User: What chemical problem does this site on the activation domain of an Oscillospiraceae vitamin B12 dependent methionine synthase pose?

Model: A binder must cover greasy helical side chains while accommodating nearby charges and exposed backbone. Every structure and binding effect here is computed, not measured.

User: The target is MALYRAQGAVDPADLVLDRAEILRYLGHRGSVIPPEIDALIDRSVQAVQAAATPRYVCREFLLGAPQPQGIPLLDTDFYLPGEDILQLLAGCDSCVLMAATLGAGVDALLRRQQVADMAAAVVCDSAAVTAIEAVCDRVNALIKGACGQRGQRCTWRFSPGYGDMPITCQPQVARLLDTGRQIGLAVSSSCLLTPSKSVTAIIGVGERATQDKKSGCTHCSLRENCTFRRGGKRCGDF

The starting 82-residue minibinder is DEEEARFRANVFVLYIILAREMEENGYDEKLEELLEELEEAYKNGVDEEEFDEILDKIEEEIKDLEDFPPLRNIVSAIRRQR

Predicted structure:
């Protein structure tokens, strides 16, 4: 069977920007949504959908036997380091590297709002995070469908910088996917992605791949705040 | 009133960001009191002068803390945009 490859665009009108997810990224914990924020959410969804030019790229790689440096991607010079990715890829014969972006138009939108209306900028940023996650969910579904046609399963997304995988893997993932040429996604010297609403991830593939759904703390930018929640500190309950 | 709505949105955003910064950077009793002030201000309404006093208190409390730079930036932006 040929290794999976795909790339393309996503119609921003097809993205489901879930209001509950936007509020979660904002950090809202209460049962009441202020009317002013509700109105900003509505406008932010429309603004993000108008500014976004979502694109993605995917490539499948066969996995070699684990080594002390990590799990090799065969026919490349790259290995996946860390214990967390080793556990994710248990039962997998291959992985799919993916990258996705909302495009530079969303960065420009957010910058304009930061100058004009800071509350709108904060809400709009959360809507944009929701949007890039929705794009990634669609890409994950495409990969799942392709794997299913081959009698295989796929895992959830795992990204450089999460768990014990160093963020320094970011440039290597982008290089193997040719993200600059394919989708206009670049990696800075500090391993951050440009445009800012972009994701890279690894997805395991195999007949016995575990579809490990983690509670909502595993795949959003707000997860860098999770240590306080595990420490029992009070969250914003507005 | 659009001016009132924007003012209330700013109160809400400050509350949310302050709460997140405290979760990330450490709990502080004085900042908890400020969260209570912001919550009460939203519920009962505040004028611009009272809001300015809240902003002054936030800035005073975080001026010596290296761990609150995002909140410092947001307070500054809100002042400039009024």
């Amino acid at each position: 069977m040929a290794l999976y490859r795909a790339q393309g665009a996503v119609d921003p009108a097809d993205l489901v920007l879930d209001r509950a997810e936007i509020l979660r990224y904002l950090g809202h914990r209460g049962s009441v949504i202020p009317p002013e924020i509700d109105a900003l959410i509505d406008r932010s969804v429309q603004a993000v959908q108008a500014a976004a030019t979502p694109r993605y790229v995917c490539r499948e790689f066969l996995l070699g036997a684990p080594q002390p440096q990590g799990i090799p991607l065969l026919d490349t010079d790259f290995y996946l380091p860390g214990e967390d990715i080793l556990q994710l890829l248990a039962g997998c014969d291959s992985c799919v590297l993916m990258a996705a972006t909302l495009g530079a138009g969303v960065d420009a939108l957010l910058r304009r709002q930061q100058v004009a209306d800071m509350a709108a900028a904060v809400v709009c940023d959360s809507a944009a995070v929701t949007a890039i996650e929705a794009v990634c969910d669609r890409v994950n579904a495409l990969i799942k469908g392709a794997c299913g046609q081959r009698g295989q399963r796929c895992t959830w997304r795992f990204s450089p910088g999460y768990g014990d995988m160093p963020i320094t893997c970011q440039p290597q993932v982008a290089r193997l996917l040719d993200t600059g040429r394919q989708i206009g996604l670049a990696v800075s010297s500090s391993c951050l992605l440009t445009p800012s609403k972009s994701v890279t991830a690894i997805i395991g593939v195999g007949e016995r791949a575990t579809q490990d759904k983690k509670s909502g703390c595993t795949h959003c930018s707000l997860r860098e705040n999770c240590t306080f929640r595990r420490g029992g500190k009070r969250c914003g309950d507005f | 009133d659009e001016e009132e709505a924007r003012f209330r949105a700013n109160v809400f955003v400050l509350y949310i960001i302050l709460a997140r910064e405290m979760e990330e950077n450490g709990y502080d009793e004085k900042l908890e009191e400020l969260l209570e002030e912001l919550e009460e201000a939203y519920k009962n309404g505040v004028d611009e002068e009272e809001f300015d006093e809240i902003l002054d208190k936030i800035e005073e409390e975080i001026k010596d803390l290296e761990d609150f730079p995002p909140l410092r930036n947001i307070v500054s932006a809100i002042r400039r945009q009024r």

Would Glu23Lys with Ala77Leu be preferred over this design?

Model: No, it is predicted to bind far worse. The binder's Glu23 rests against target Phe228, whereas lysine brings positive charge near target Arg29, plausibly repelling it. Leu77, like alanine, touches target Met118, but the pose shifts.

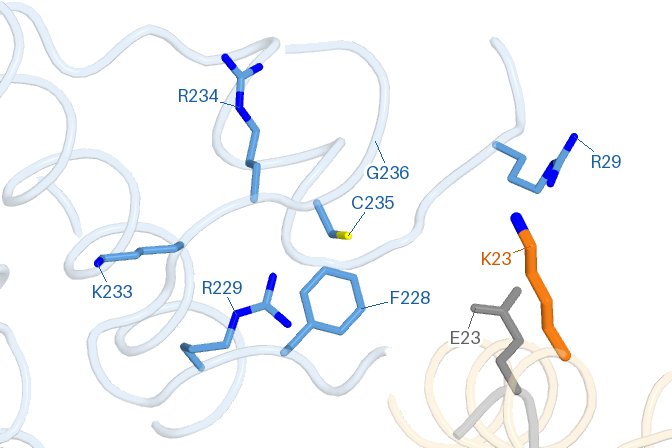
Glu23Lys near Arg29 and Phe228, with the old side chain gray, the new orange and target residues blue. These views use one predicted model apiece and draw its polar contacts as dashes; only those that persist from model to model count as bonds in the text.

User: What should Tyr15Trp with Glu39Asp do to binding?

Model: Probably weaken it. The binder shifts, and tryptophan loses Tyr15's packing against target Gly236 and Phe238. Asp39 also gives up a marginal contact with target Asp237.

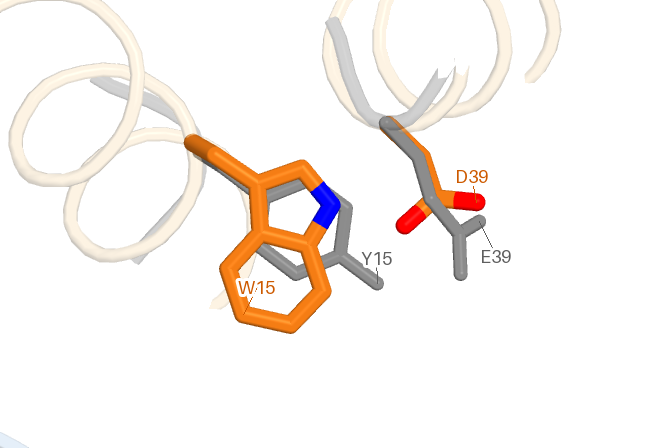
Tyr15Trp and Glu39Asp, with the old binder laid onto the new pose.

User: Is Tyr15Asn with Ile16Val a gain or a loss?

Model: A large predicted loss. Asparagine finds no lasting contact, and valine keeps only Leu26 of the target's Leu26, Gly27 and His28. Shrinking both neighbors may undercut the first helix, and the pose moves.

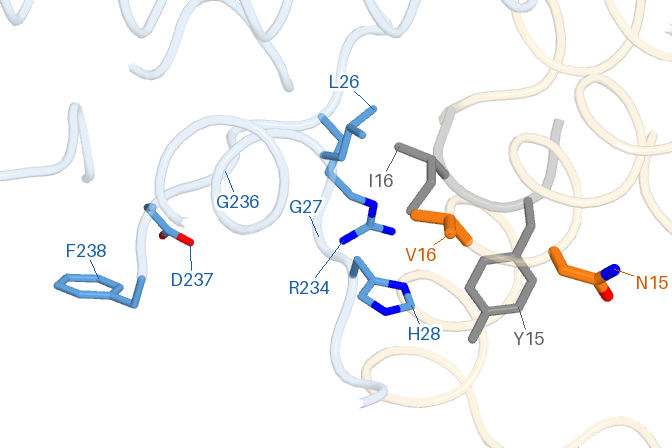
Tyr15Asn and Ile16Val near target Leu26, His28 and Phe238.

User: In which direction does Ile17Val with Pro70Ser push binding?

Model: Upward in the prediction, making this the working design. Either residue at 17 only grazes target Val122, and position 70 has no lasting contact, so the contacts leave the gain unexplained.

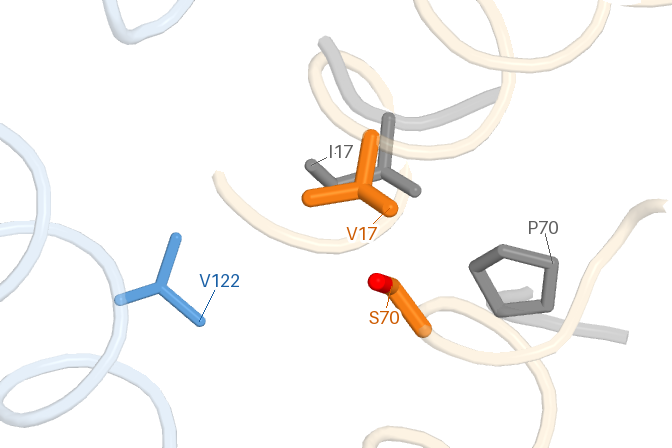
Ile17Val and Pro70Ser, with target Val122.

User: Would Arg6Tyr with Glu23Asn be preferred over the working design?

Model: No, predicted binding is far weaker. Tyrosine loses Arg6's hydrogen bond to the target's Ala116 backbone and its packing on Asp117. Glu23 now has a salt bridge to target Arg29, which neutral asparagine trades for contact with Phe228. Either loss could explain the shifted pose.

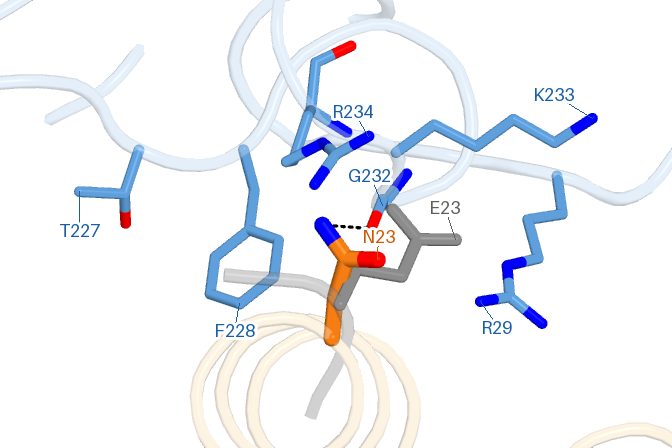
Glu23Asn near target Arg29 and Phe228.

User: What do you expect from Glu24Asp with Ile74Glu?

Model: Probably much weaker binding, with no reliable pose emerging. Glu24 has no lasting contact, but Ile74 lies against target Met118 and Val122. Placing a carboxylate on that greasy patch is the likelier problem.

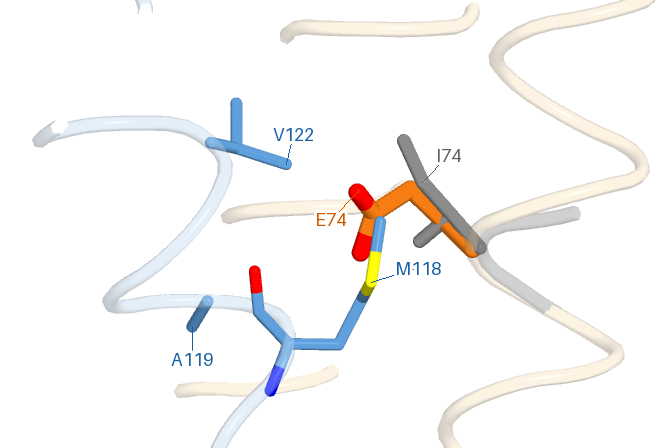
Ile74Glu laid onto the earlier pose, near target Met118, Ala119 and Val122.

User: Is Arg6Leu with Glu24Lys a gain or a loss?

Model: Seemingly a large loss. Leucine cannot make arginine's hydrogen bond and merely brushes target Asp117, while position 24 stays out of contact. The binder's Gln81 also loses its bond to target Gln114 and its packing on Met118.

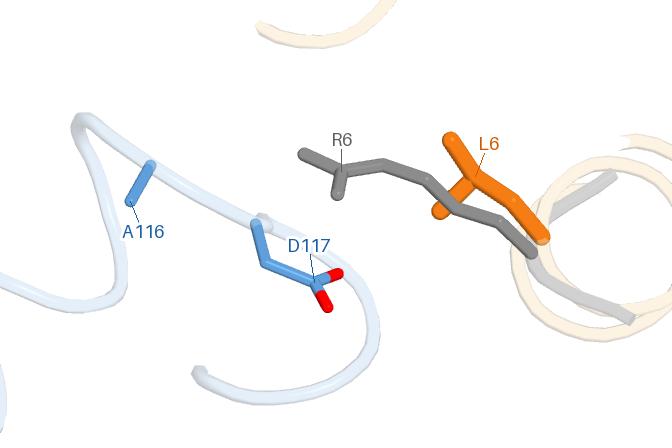
Arg6Leu beside target Ala116 and Asp117.

User: Which way does Phe12Tyr with Glu23Asp push binding?

Model: Upward, by prediction, and both are carried forward. Tyrosine keeps the ring against target Pro34 and Ile37 and adds a hydrogen bond to His28, while Asp23 preserves the Arg29 salt bridge. The new bond may explain the gain, though neither substitution appears alone.

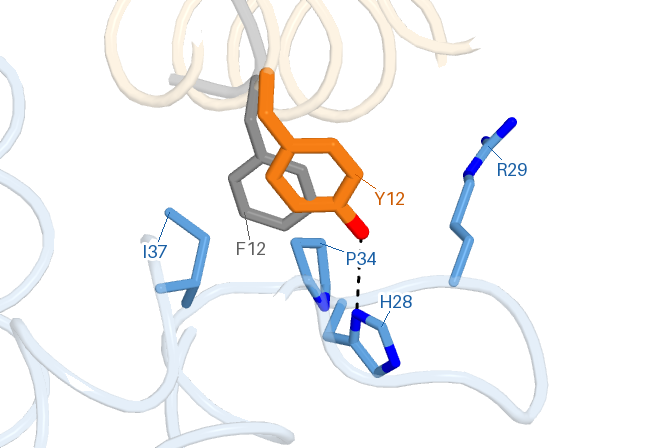
Phe12Tyr among target His28, Pro34 and Ile37.

User: Would Arg6Glu with Ile16Val be preferred?

Model: No, the working design is predicted to bind better. Glutamate loses the Ala116 bond and sets negative charge beside target Asp117, which is probably unfavorable. Valine touches target Leu26 and Gly27, where isoleucine touches Gly27 and His28.

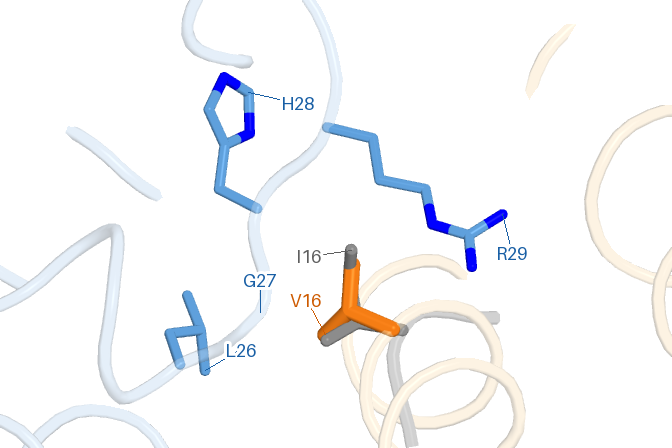
Ile16Val against target Leu26, Gly27 and His28.

User: What should Tyr42Leu with Asn73Lys do?

Model: Probably strengthen binding, so both join the working design. Leucine surrenders Tyr42's packing on target Pro34 and hydrogen bond to Glu36. Lysine, however, reaches target Met118 and Phe238, where asparagine has no lasting partner, and binder Tyr12 gains target Leu26. The added packing may outweigh the losses.

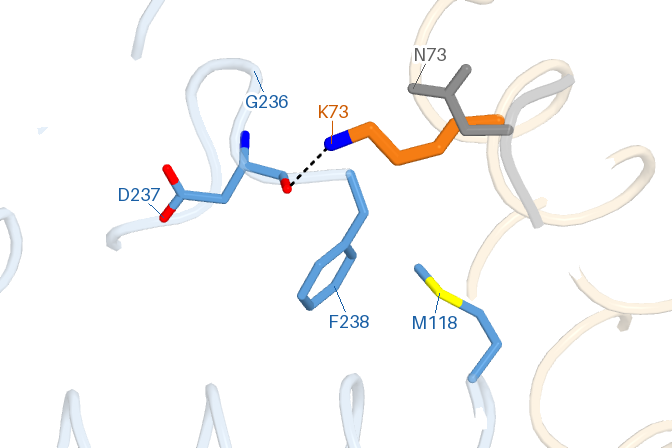
Asn73Lys near target Met118 and Phe238.

User: Is Arg6Tyr with Gln81Glu a gain or a loss?

Model: Seemingly a loss. Tyrosine again loses Arg6's contacts. Gln81 hydrogen-bonds to the target backbone at Gln114, Val115 and Met118, but glutamate keeps only the last and brings like charge near Asp117. Lacking the amide's donor group probably contributes.

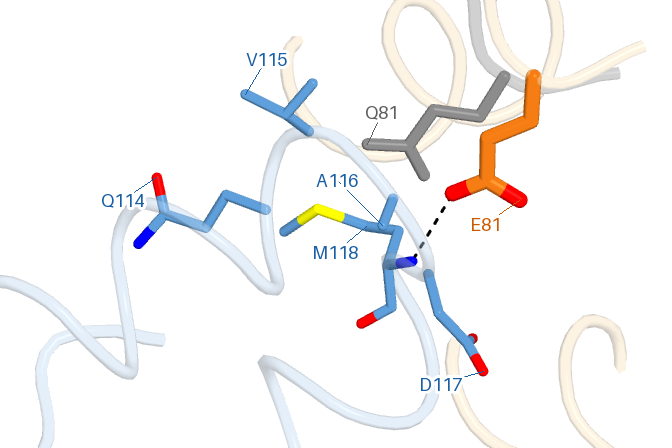
Gln81Glu beside target Gln114, Val115, Asp117 and Met118.

User: In which direction does Arg20Ser with Gln81Trp push binding?

Model: Sharply downward, as modelled. Serine loses Arg20's bonds to the target backbone at Tyr25 and Leu26. Tryptophan lies against target Val115 and Ala116 without any of glutamine's hydrogen bonds. Two polar anchors go together, so their shares are unclear.

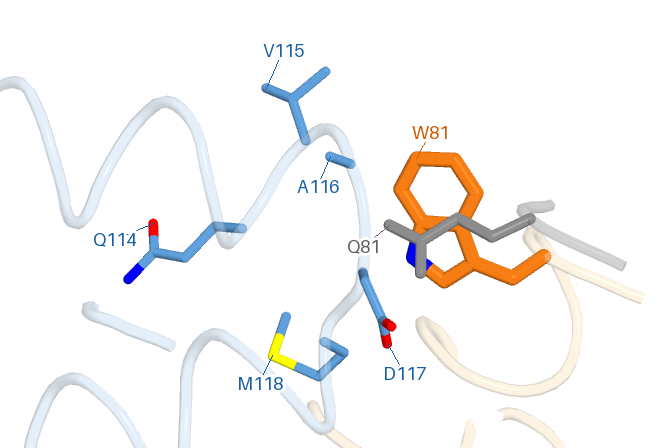
Gln81Trp near target Val115 and Ala116.

User: Would Lys73Arg with Ala77Gly be preferred?

Model: No, predicted binding is about equal, and the working design stays. Arginine keeps target Phe238 and exchanges Met118 contact for a bond to the Asp237 backbone. Glycine hardly reaches Met118, but binder Ile78 now does, perhaps compensating.

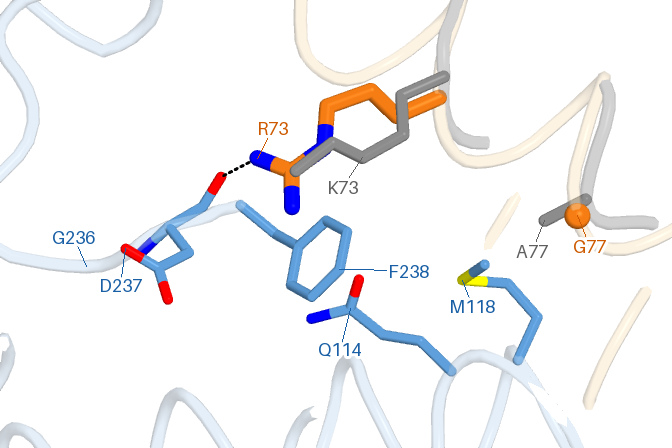
Lys73Arg and Ala77Gly near target Met118, Asp237 and Phe238.

User: What do you expect from Arg8Val with Tyr15Val?

Model: Probably little change, so neither is kept. Val8 touches target Glu36 without arginine's salt bridge, and Val15 only skims Arg29, where Tyr15 now rests. A new salt bridge between binder Glu39 and Arg29 may offset this.

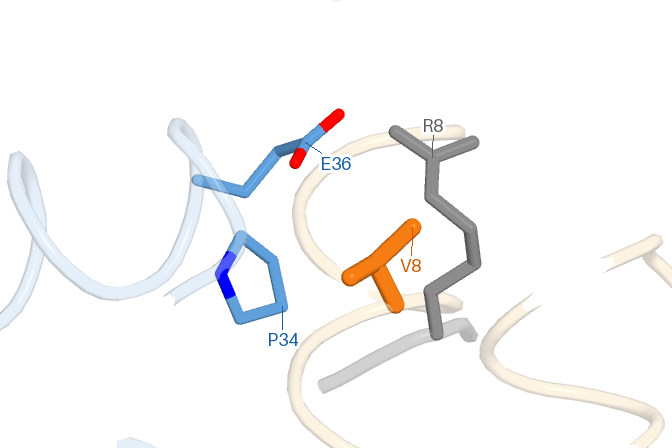
Arg8Val near target Pro34 and Glu36.

User: Is Arg6Trp with Ile16Ala a gain or a loss?

Model: Seemingly neither, and the working design stands. Tryptophan loses Arg6's contacts, but alanine settles against target Leu26 and Gly27, which isoleucine now only brushes. Closer packing might compensate, and Arg6 appears replaceable in this combination.

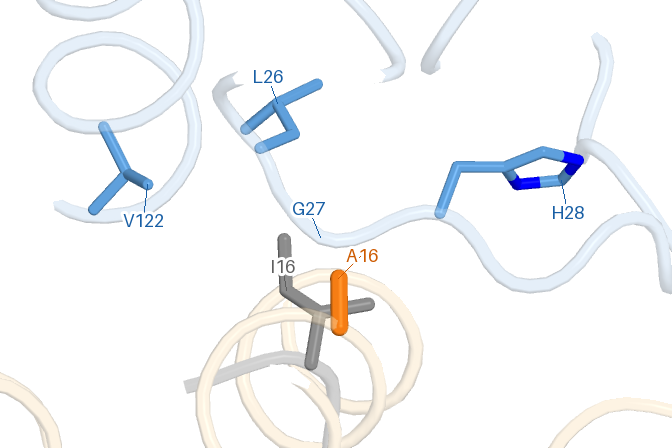
Ile16Ala beside target Leu26 and Gly27.

User: Which way does Ala9Ile with Ile16Ala push binding?

Model: Downward, by prediction. Ala16 packs as in the previous mutant. Ile9 presses on target Glu36, Ile37 and Leu40, which alanine only grazes, yet the pose shifts and binder Arg6 and Arg20 each lose a backbone bond. The extra bulk may wedge the helix out of place.

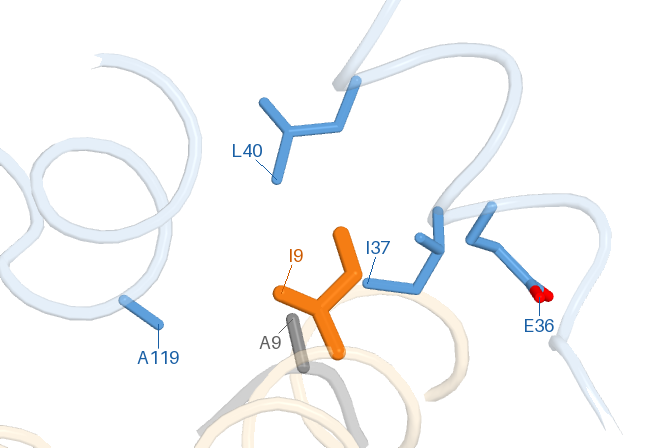
Ala9Ile against target Glu36, Ile37 and Leu40.

User: Which design is best overall?

Model: The one carrying Phe12Tyr, Ile17Val, Glu23Asp, Tyr42Leu, Pro70Ser and Asn73Lys, with a confidently modelled interface and far better predicted binding than the start.

Its sequence is DEEEARFRANVYVLYIVLAREMDENGYDEKLEELLEELEEALKNGVDEEEFDEILDKIEEEIKDLEDFPSLRKIVSAIRRQR

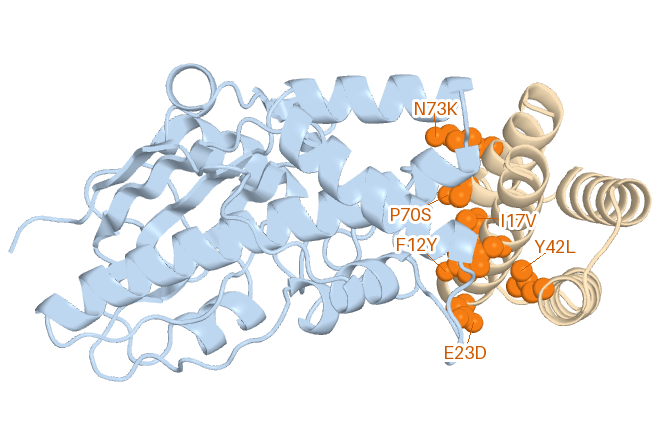
The final complex, target pale blue and binder pale orange, with side chains that differ from the start as orange spheres.

User: What does this target want from a binder?

Model: Paired substitutions limit certainty, but the predictions favor nonpolar packing flanked by hydrogen bonds. Binder Tyr12 offers a ring for target Leu26, Pro34 and Ile37, plus a hydroxyl for His28. Val13, Ile74, Ala77 and a long side chain at 73 cover the target's Met118, Ala119, Val122 and Phe238. Arg20 and Gln81 supply hydrogen bonds to exposed target backbone, as does Arg6, which can sometimes be spared.

They also favor an acid at binder position 23 for target Arg29, and a small residue at 9. They disfavor positive charge at 23, and acids at 74 or facing target Asp117 from 6 or 81.